Researcher: The target is the HTH-type transcriptional regulator MT1864/Rv1816-like C-terminal domain-containing protein.

Target sequence: MARAGLDKNAVVERAAQLANEVGIDHIQLKTLAESLNIQPPSLYNHIRGLDDLHHELMLYGWRHMEERMLEAMGSSDGYAAWESVCWAFYRYATENPGVFSAMLWYNKYRDDETQSVTEELFTMCFKIASSLNISEENCNHLLRTFRAFLEGFSLLVNNNAFGHSLSVEESFDLSLKVMIAGMKELEGK

Starting minibinder: SPGLSPEEQAYRRLFAAEFRRLVPGMTEEEADAVMDILGPALIRLARGELSDDETDELVEQVKRMFDLYIDDLDEAAAKAQAMVDFAQSQ

Co-folded model of the target and the binder:
């Protein structure tokens, strides 16, 4: 039984590795089946096609991003927790460029599972930010600011867009420290 | 396959052969994998047991099977319709 013990999670995990190696737009279902040691039609026991696989990769990415952010935060709180989750975001996004590209398109999906998974991560981030003695309104603005920074910076890294010889990770660290210093100026506001 | 009547097994063999005819190079093992997925619906189609909506869904499923082997989307769609037409004619 070539498929004994194979489940949807194993298919999606292998597809995530492939997406990170060749890019999400270059995944071929035949190559995925070969790497799983199954016949190509047997993939349809687990997924409905390439569009369904992209949806599953988006969910996979959001769940793993949250897991890495929670691990990085551990028992820390306040600005230390915030810095830790921002670094975890950066590391996951740059180490998983194919999966990360799938995560950016979550808004095209309207199913309950997508809503739940994405809200869970945003809620975690909001709880950390709101613990910093910053108004609810400004916390929501800061979530937008940090999302734009984290996504934009990670996309530029993934596209090899930084041409200067300076360490890109040192630039990320400096930028994050500048932004956190700015958050501290919002306390009580 | 276990659990199929002799008539159902005959349909399964017939449809597997037609898939292989429409897809050059499809192995017997691949055709069996296709029939594990599509066989029940194709048999129901041949018996006139699918609604129009169920038939439309089956056409899309058959197309996705051909997409695995055929790069040209128009060719894959045409062969999917040919497979469904074949099953309906039985």

Modeller: All structures and binding effects here are predicted rather than measured, and could be mistaken.

Researcher: If the binder mutant p.Glu30Asn were built, would it beat the starting sequence at binding?

Modeller: Probably not; it is predicted to fall short. This helix 2 side chain becomes shorter and neutral, but neither binder has a reliable pose, so no contact explains the result.

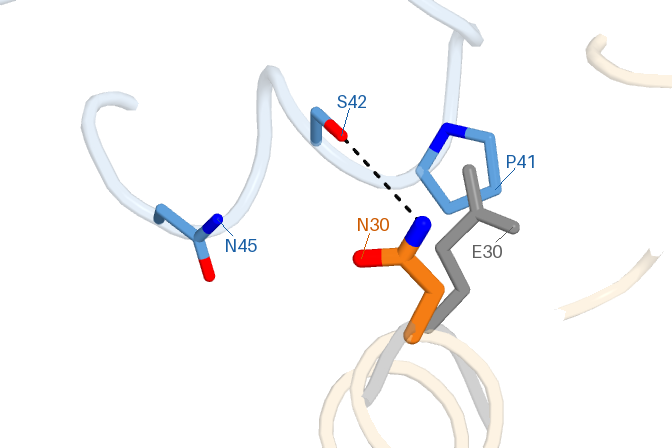
Binder p.Glu30Asn near target Pro41, Ser42 and Asn45, with the old binder laid onto the new pose, the old side chain gray, the new orange and target residues blue. Here and below, any dashes link polar atoms that lie close in one sampled model; the text counts only contacts that most of the models share.

Researcher: Does p.Glu29Tyr improve recognition of the target?

Modeller: No, predicted recognition worsens. An aromatic ring replaces the neighbouring acid in helix 2, and the binder's placement remains too uncertain to say why that hurts.

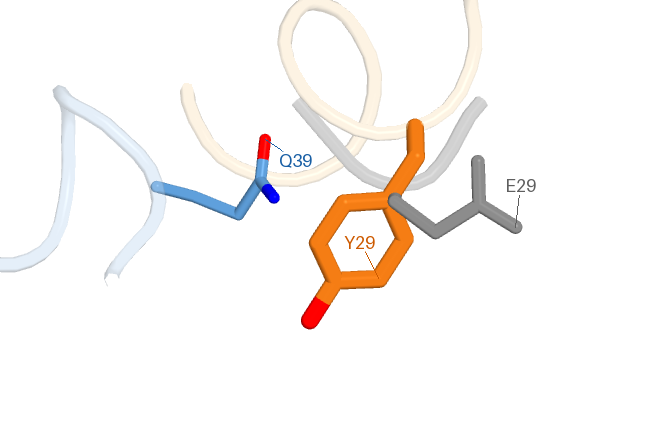
Binder p.Glu29Tyr with target Gln39.

Researcher: With p.Glu57Arg, does the binder become less sticky toward the target?

Modeller: Yes, it is expected to be less sticky. The substitution reverses a charge in helix 3, with no dependable contacts before or after.

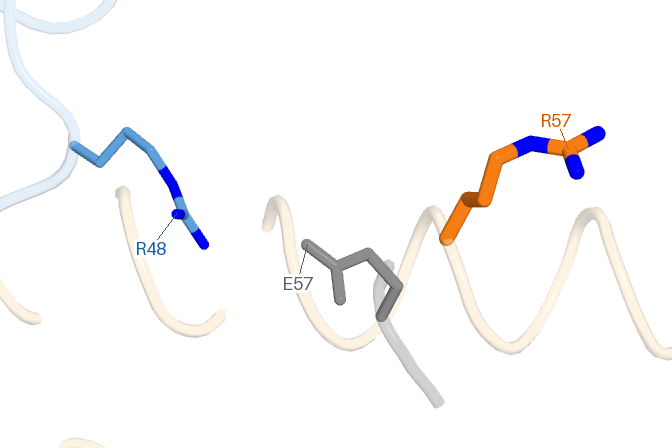
Binder p.Glu57Arg with target Arg48.

Researcher: Is it true, as my colleague thinks, that p.Leu68Phe binds more poorly?

Modeller: Yes, the prediction agrees. Phenylalanine keeps this helix 3 position hydrophobic while adding bulk, but without a settled pose I cannot blame a clash.

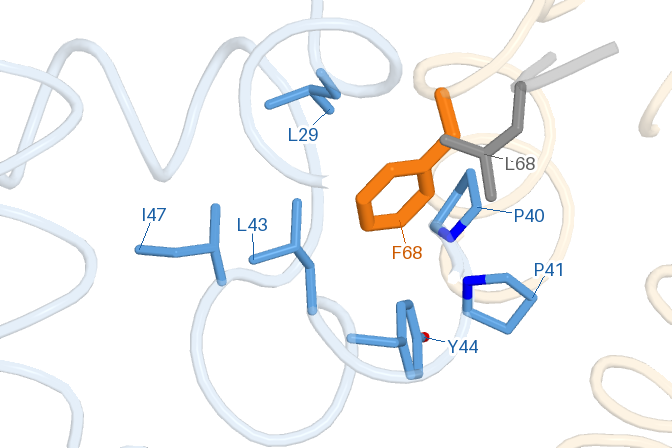
Binder p.Leu68Phe with target Leu29, Pro40, Leu43 and Tyr44.

Researcher: Does p.Met65Val/p.Tyr69Ile improve complementarity at the interface?

Modeller: No, modelled binding worsens. Both helix 3 residues become smaller and beta-branched, a shape helices tend to dislike. The pose is still unresolved, and their effects cannot be separated.

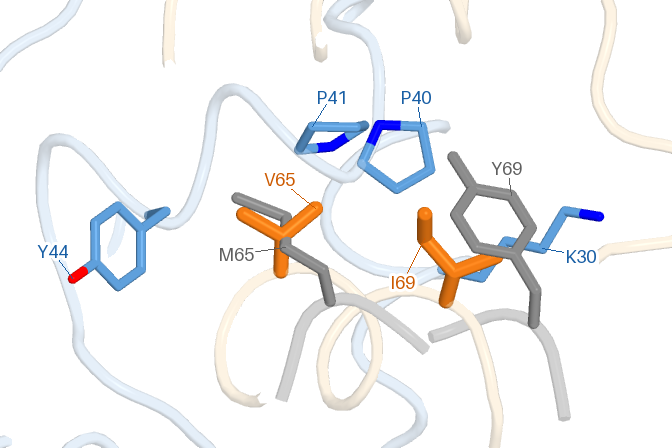
Binder p.Met65Val/p.Tyr69Ile with target Lys30, Pro40, Pro41 and Tyr44.

Researcher: Would a p.Glu30Gln mutant outdo the starting sequence?

Modeller: Probably not; its computed binding is weaker. Both amides tried here do worse than glutamate, which suggests the charge helps, though there is no trustworthy pose to show how.

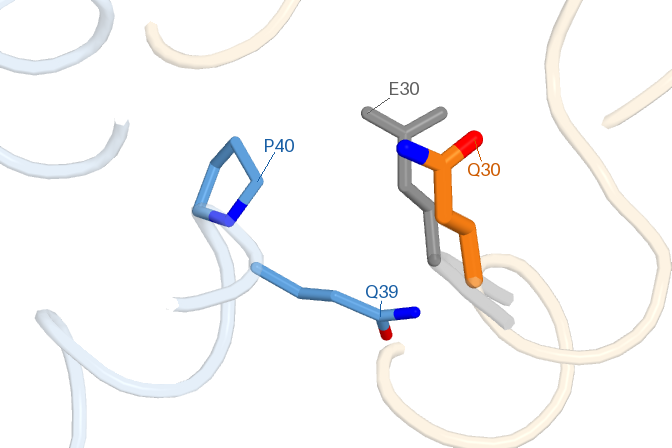
Binder p.Glu30Gln with target Gln39 and Pro40.

Researcher: Does p.Ile37Asp give better recognition?

Modeller: No, recognition is predicted to decline. Helix 2 trades a hydrophobic side chain for a short, charged one. Neither version docks convincingly, leaving the cause open.

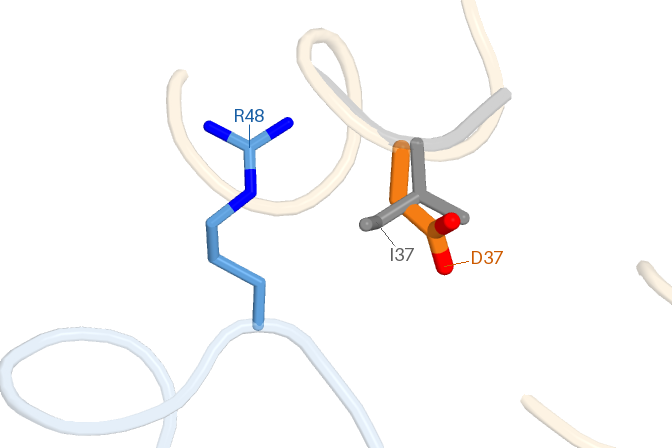
Binder p.Ile37Asp with target Arg48, the old binder laid onto the new pose.

Researcher: Is the binder less sticky with p.Glu29His?

Modeller: Yes, according to the prediction. Like tyrosine, histidine replaces this helix 2 acid with a ring. Losing the charge may be the shared cost, but the contacts remain unknown.

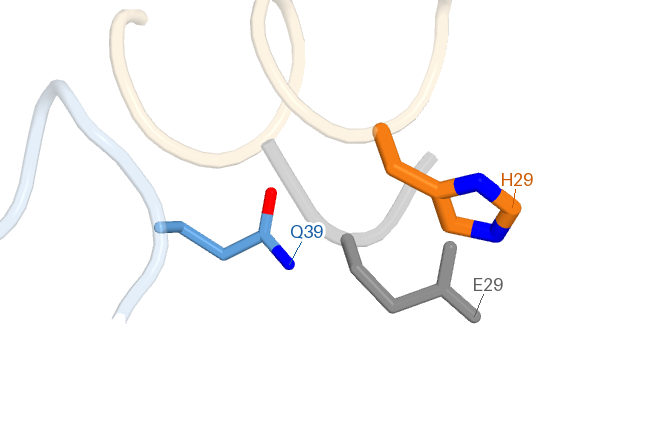
Binder p.Glu29His with target Gln39.

Researcher: My colleague expects p.Arg64Gly to bind more poorly. Do you agree?

Modeller: No, it is predicted to bind more strongly, and the binder now takes a well-defined pose. Gly64, in helix 3, only grazes target Tyr44, Arg48 and Gly49. I infer that arginine obstructs this close approach, through its bulk or by repelling target Arg48. This mutant becomes the parent sequence for further substitutions.

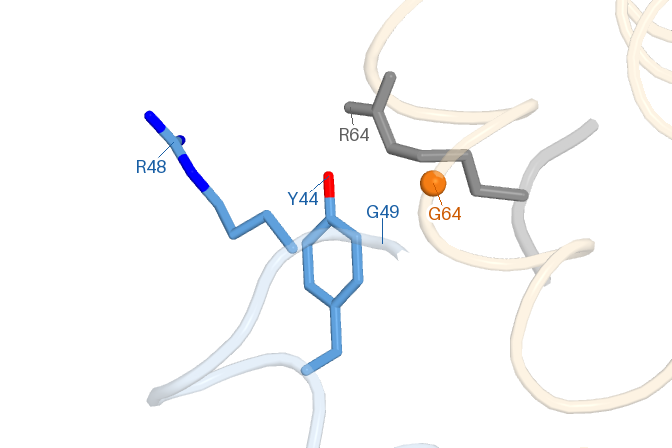
Binder p.Arg64Gly with target Tyr44, Arg48 and Gly49.

Researcher: Does p.Lys63Asn/p.Gly64Met make the interface more complementary?

Modeller: No, predicted binding is far worse. In the parent sequence, Lys63 brushes target Asp51 and Gly64 lies by target Tyr44, Arg48 and Gly49; the mutant loses that defined pose. Renewed bulk at position 64 is a plausible cause, although the lysine substitution could contribute.

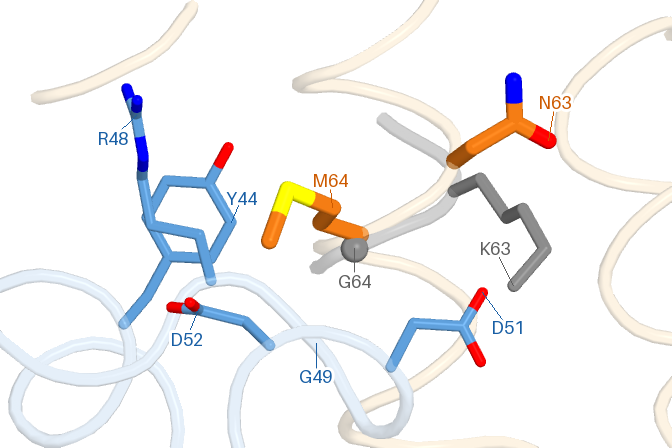
Binder p.Lys63Asn/p.Gly64Met, laid onto the earlier pose, with target Tyr44, Arg48, Gly49 and Asp51.

Researcher: Assuming p.Leu38Phe were built, would it beat the parent sequence?

Modeller: Probably not; they are predicted to be about even. Leu38 in helix 2 hardly reaches target Tyr44, whereas phenylalanine rests against it, and binder Glu30 gains contact with target Gln39. The added contact brings no clear benefit, so leucine stays.

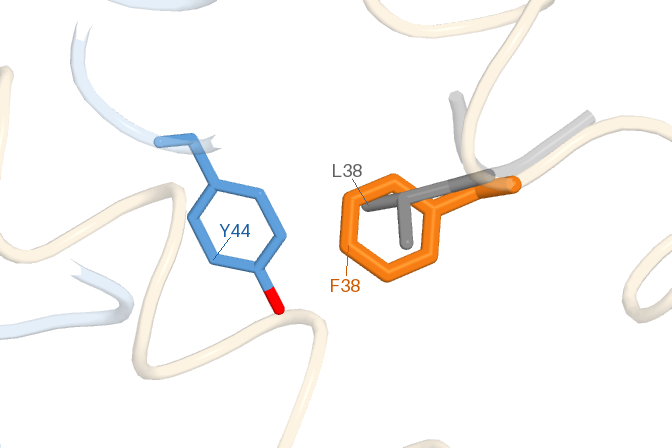
Binder p.Leu38Phe with target Tyr44.

Researcher: Does p.Ile37Thr/p.Met65Tyr improve recognition?

Modeller: No, computed recognition falls sharply. Binder Ile37 and Met65, from helices 2 and 3, both lie against target Pro41 and Tyr44, while the mutant cannot be placed reliably. A smaller polar residue and a bulky ring may spoil that hydrophobic fit, but either could be responsible.

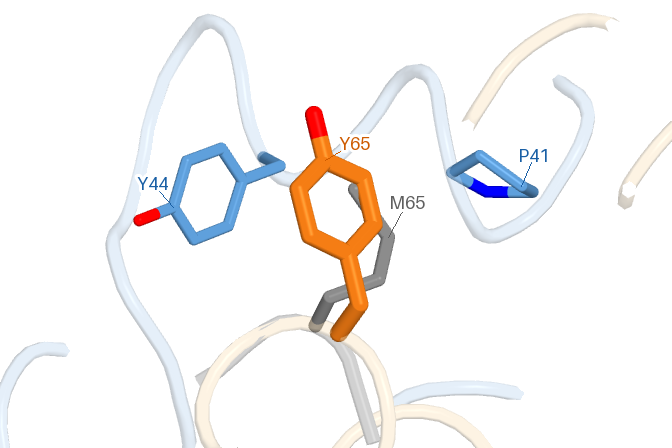
Binder p.Met65Tyr with target Pro41 and Tyr44.

Researcher: With p.Leu68Ile, does the binder lose stickiness?

Modeller: No, it is predicted to become stickier. Binder Leu68 nestles among target Leu29, Pro40, Leu43 and Tyr44. Isoleucine keeps those partners and adds target Lys30, including a hydrogen bond between their backbones. Binder Glu30 also reaches target Pro40, and binder Tyr69 meets target Lys30 and Pro41, though binder Gln61 loses a hydrogen bond to target Tyr44. Different branching at the same size seems to seat the binder better. Ile68 joins the parent sequence.

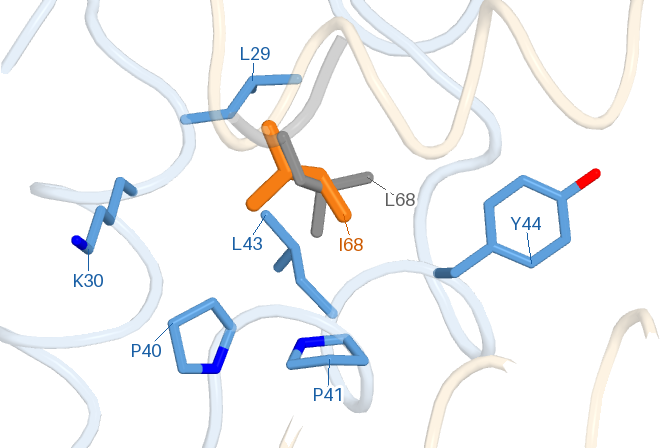
Binder p.Leu68Ile with target Leu29, Lys30, Pro40, Leu43 and Tyr44.

Researcher: Does p.Ile37Val bind more poorly than that parent sequence, as my colleague suspects?

Modeller: Yes, far more poorly in the prediction. Binder Ile37 leans on target Tyr44, and with valine the pose becomes uncertain. Valine is also hydrophobic and beta-branched but one carbon smaller, so reach appears to matter.

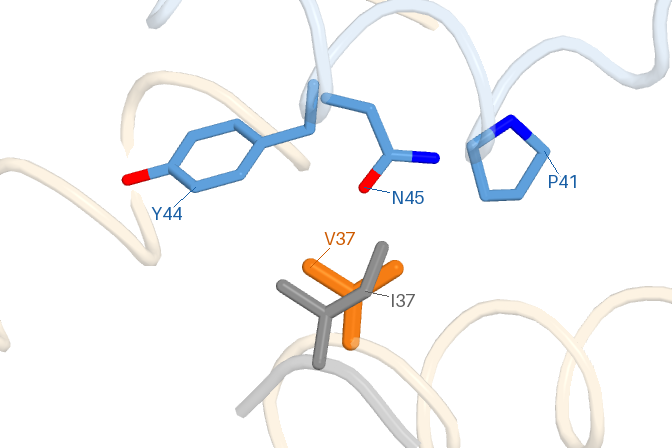
Binder p.Ile37Val with target Pro41, Tyr44 and Asn45.

Researcher: Does p.Ile37Leu/p.Asp67Val improve the fit to the target?

Modeller: No, modelled binding is much worse. In the parent sequence, Ile37 meets target Tyr44, while Asp67 in helix 3 sits against target Gly49 and Leu50 and hydrogen-bonds to the latter's backbone. The mutant has no dependable pose. Valine's side chain cannot make that bond, and leucine changes the shape at position 37; either may be costly.

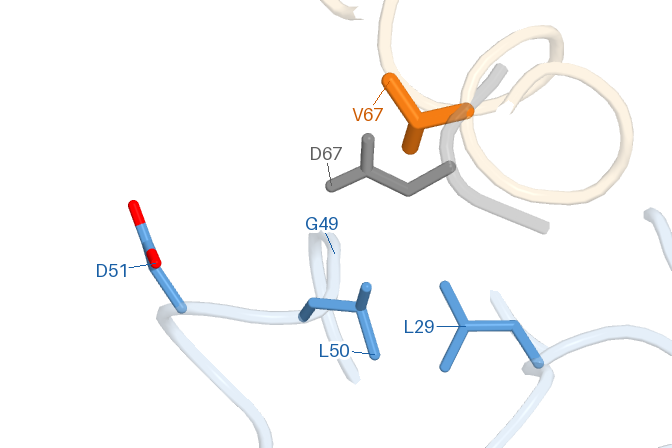
Binder p.Asp67Val with target Leu29, Gly49, Leu50 and Asp51.

Researcher: If built, would p.Asp67Glu/p.Asp71Pro bind better than the parent sequence?

Modeller: Most likely, yes; predicted binding improves. Binder Glu67 keeps the hydrogen bond to the target Leu50 backbone but gives up aspartate's packing. In a binder loop, Asp71 touches and hydrogen-bonds to target Gln28, which proline only skims. Binder Ile68 also loses target Leu43. These losses do not explain the gain. Proline might stiffen the loop, but neither substitution is tested alone. Both carry forward.

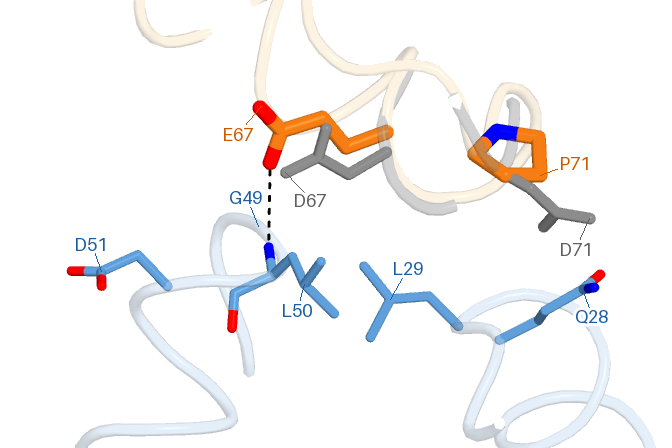
Binder p.Asp67Glu/p.Asp71Pro with target Gln28, Gly49 and Leu50.

Researcher: Does p.Tyr69Leu confer better recognition?

Modeller: No, predicted recognition is about the same. Tyr69 in helix 3 covers target Lys30, Pro40 and Pro41, of which leucine keeps only Pro41. Binder Ile68 regains target Leu43 but stops packing against target Lys30, and binder Glu30 loses target Pro40. The ring seems dispensable, but with no gain, tyrosine stays.

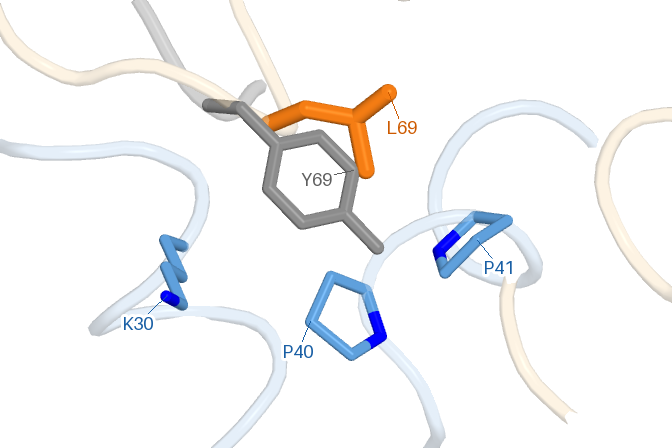
Binder p.Tyr69Leu with target Lys30, Pro40 and Pro41.

Researcher: Which sequence is best overall?

Modeller: The one carrying p.Arg64Gly/p.Asp67Glu/p.Leu68Ile/p.Asp71Pro. It is predicted to bind far better than the start, with a confidently modelled interface.

Final sequence: SPGLSPEEQAYRRLFAAEFRRLVPGMTEEEADAVMDILGPALIRLARGELSDDETDELVEQVKGMFEIYIPDLDEAAAKAQAMVDFAQSQ

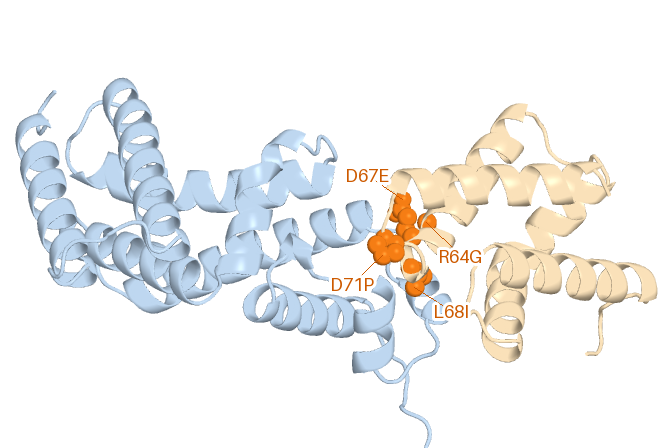
The whole final complex, with the target pale blue, the binder pale orange and side chains that differ from the start as orange spheres.

Researcher: What does this target want from a binder?

Modeller: The predictions favor a closely fitted hydrophobic surface around target Pro40, Pro41 and Tyr44. Binder Ala33, Val34 and Met65 cover target Pro41, while binder Ile37, Met65 and Ile68 meet target Tyr44. Shape matters: isoleucine is preferred to valine or aspartate at binder position 37, and to leucine at 68, where it also reaches target Leu29 and Lys30. Phenylalanine at 68 does worse than leucine in the starting sequence. Glycine is favored at binder position 64, probably because it leaves room.

Around that core, the predictions favor keeping binder Glu29 and Glu30, which end up against target Gln39 and the two prolines, respectively. They also favor binder Glu67 and Pro71 as a pair, with the acid bonding to the backbone of target Leu50, a residue that binder Leu73 also contacts. Binder positions 38 and 69 each accept leucine or the aromatic residue tried. The predictions argue against long side chains at binder position 64, shortening Ile37 or making it polar, and assuming that more contact means tighter binding.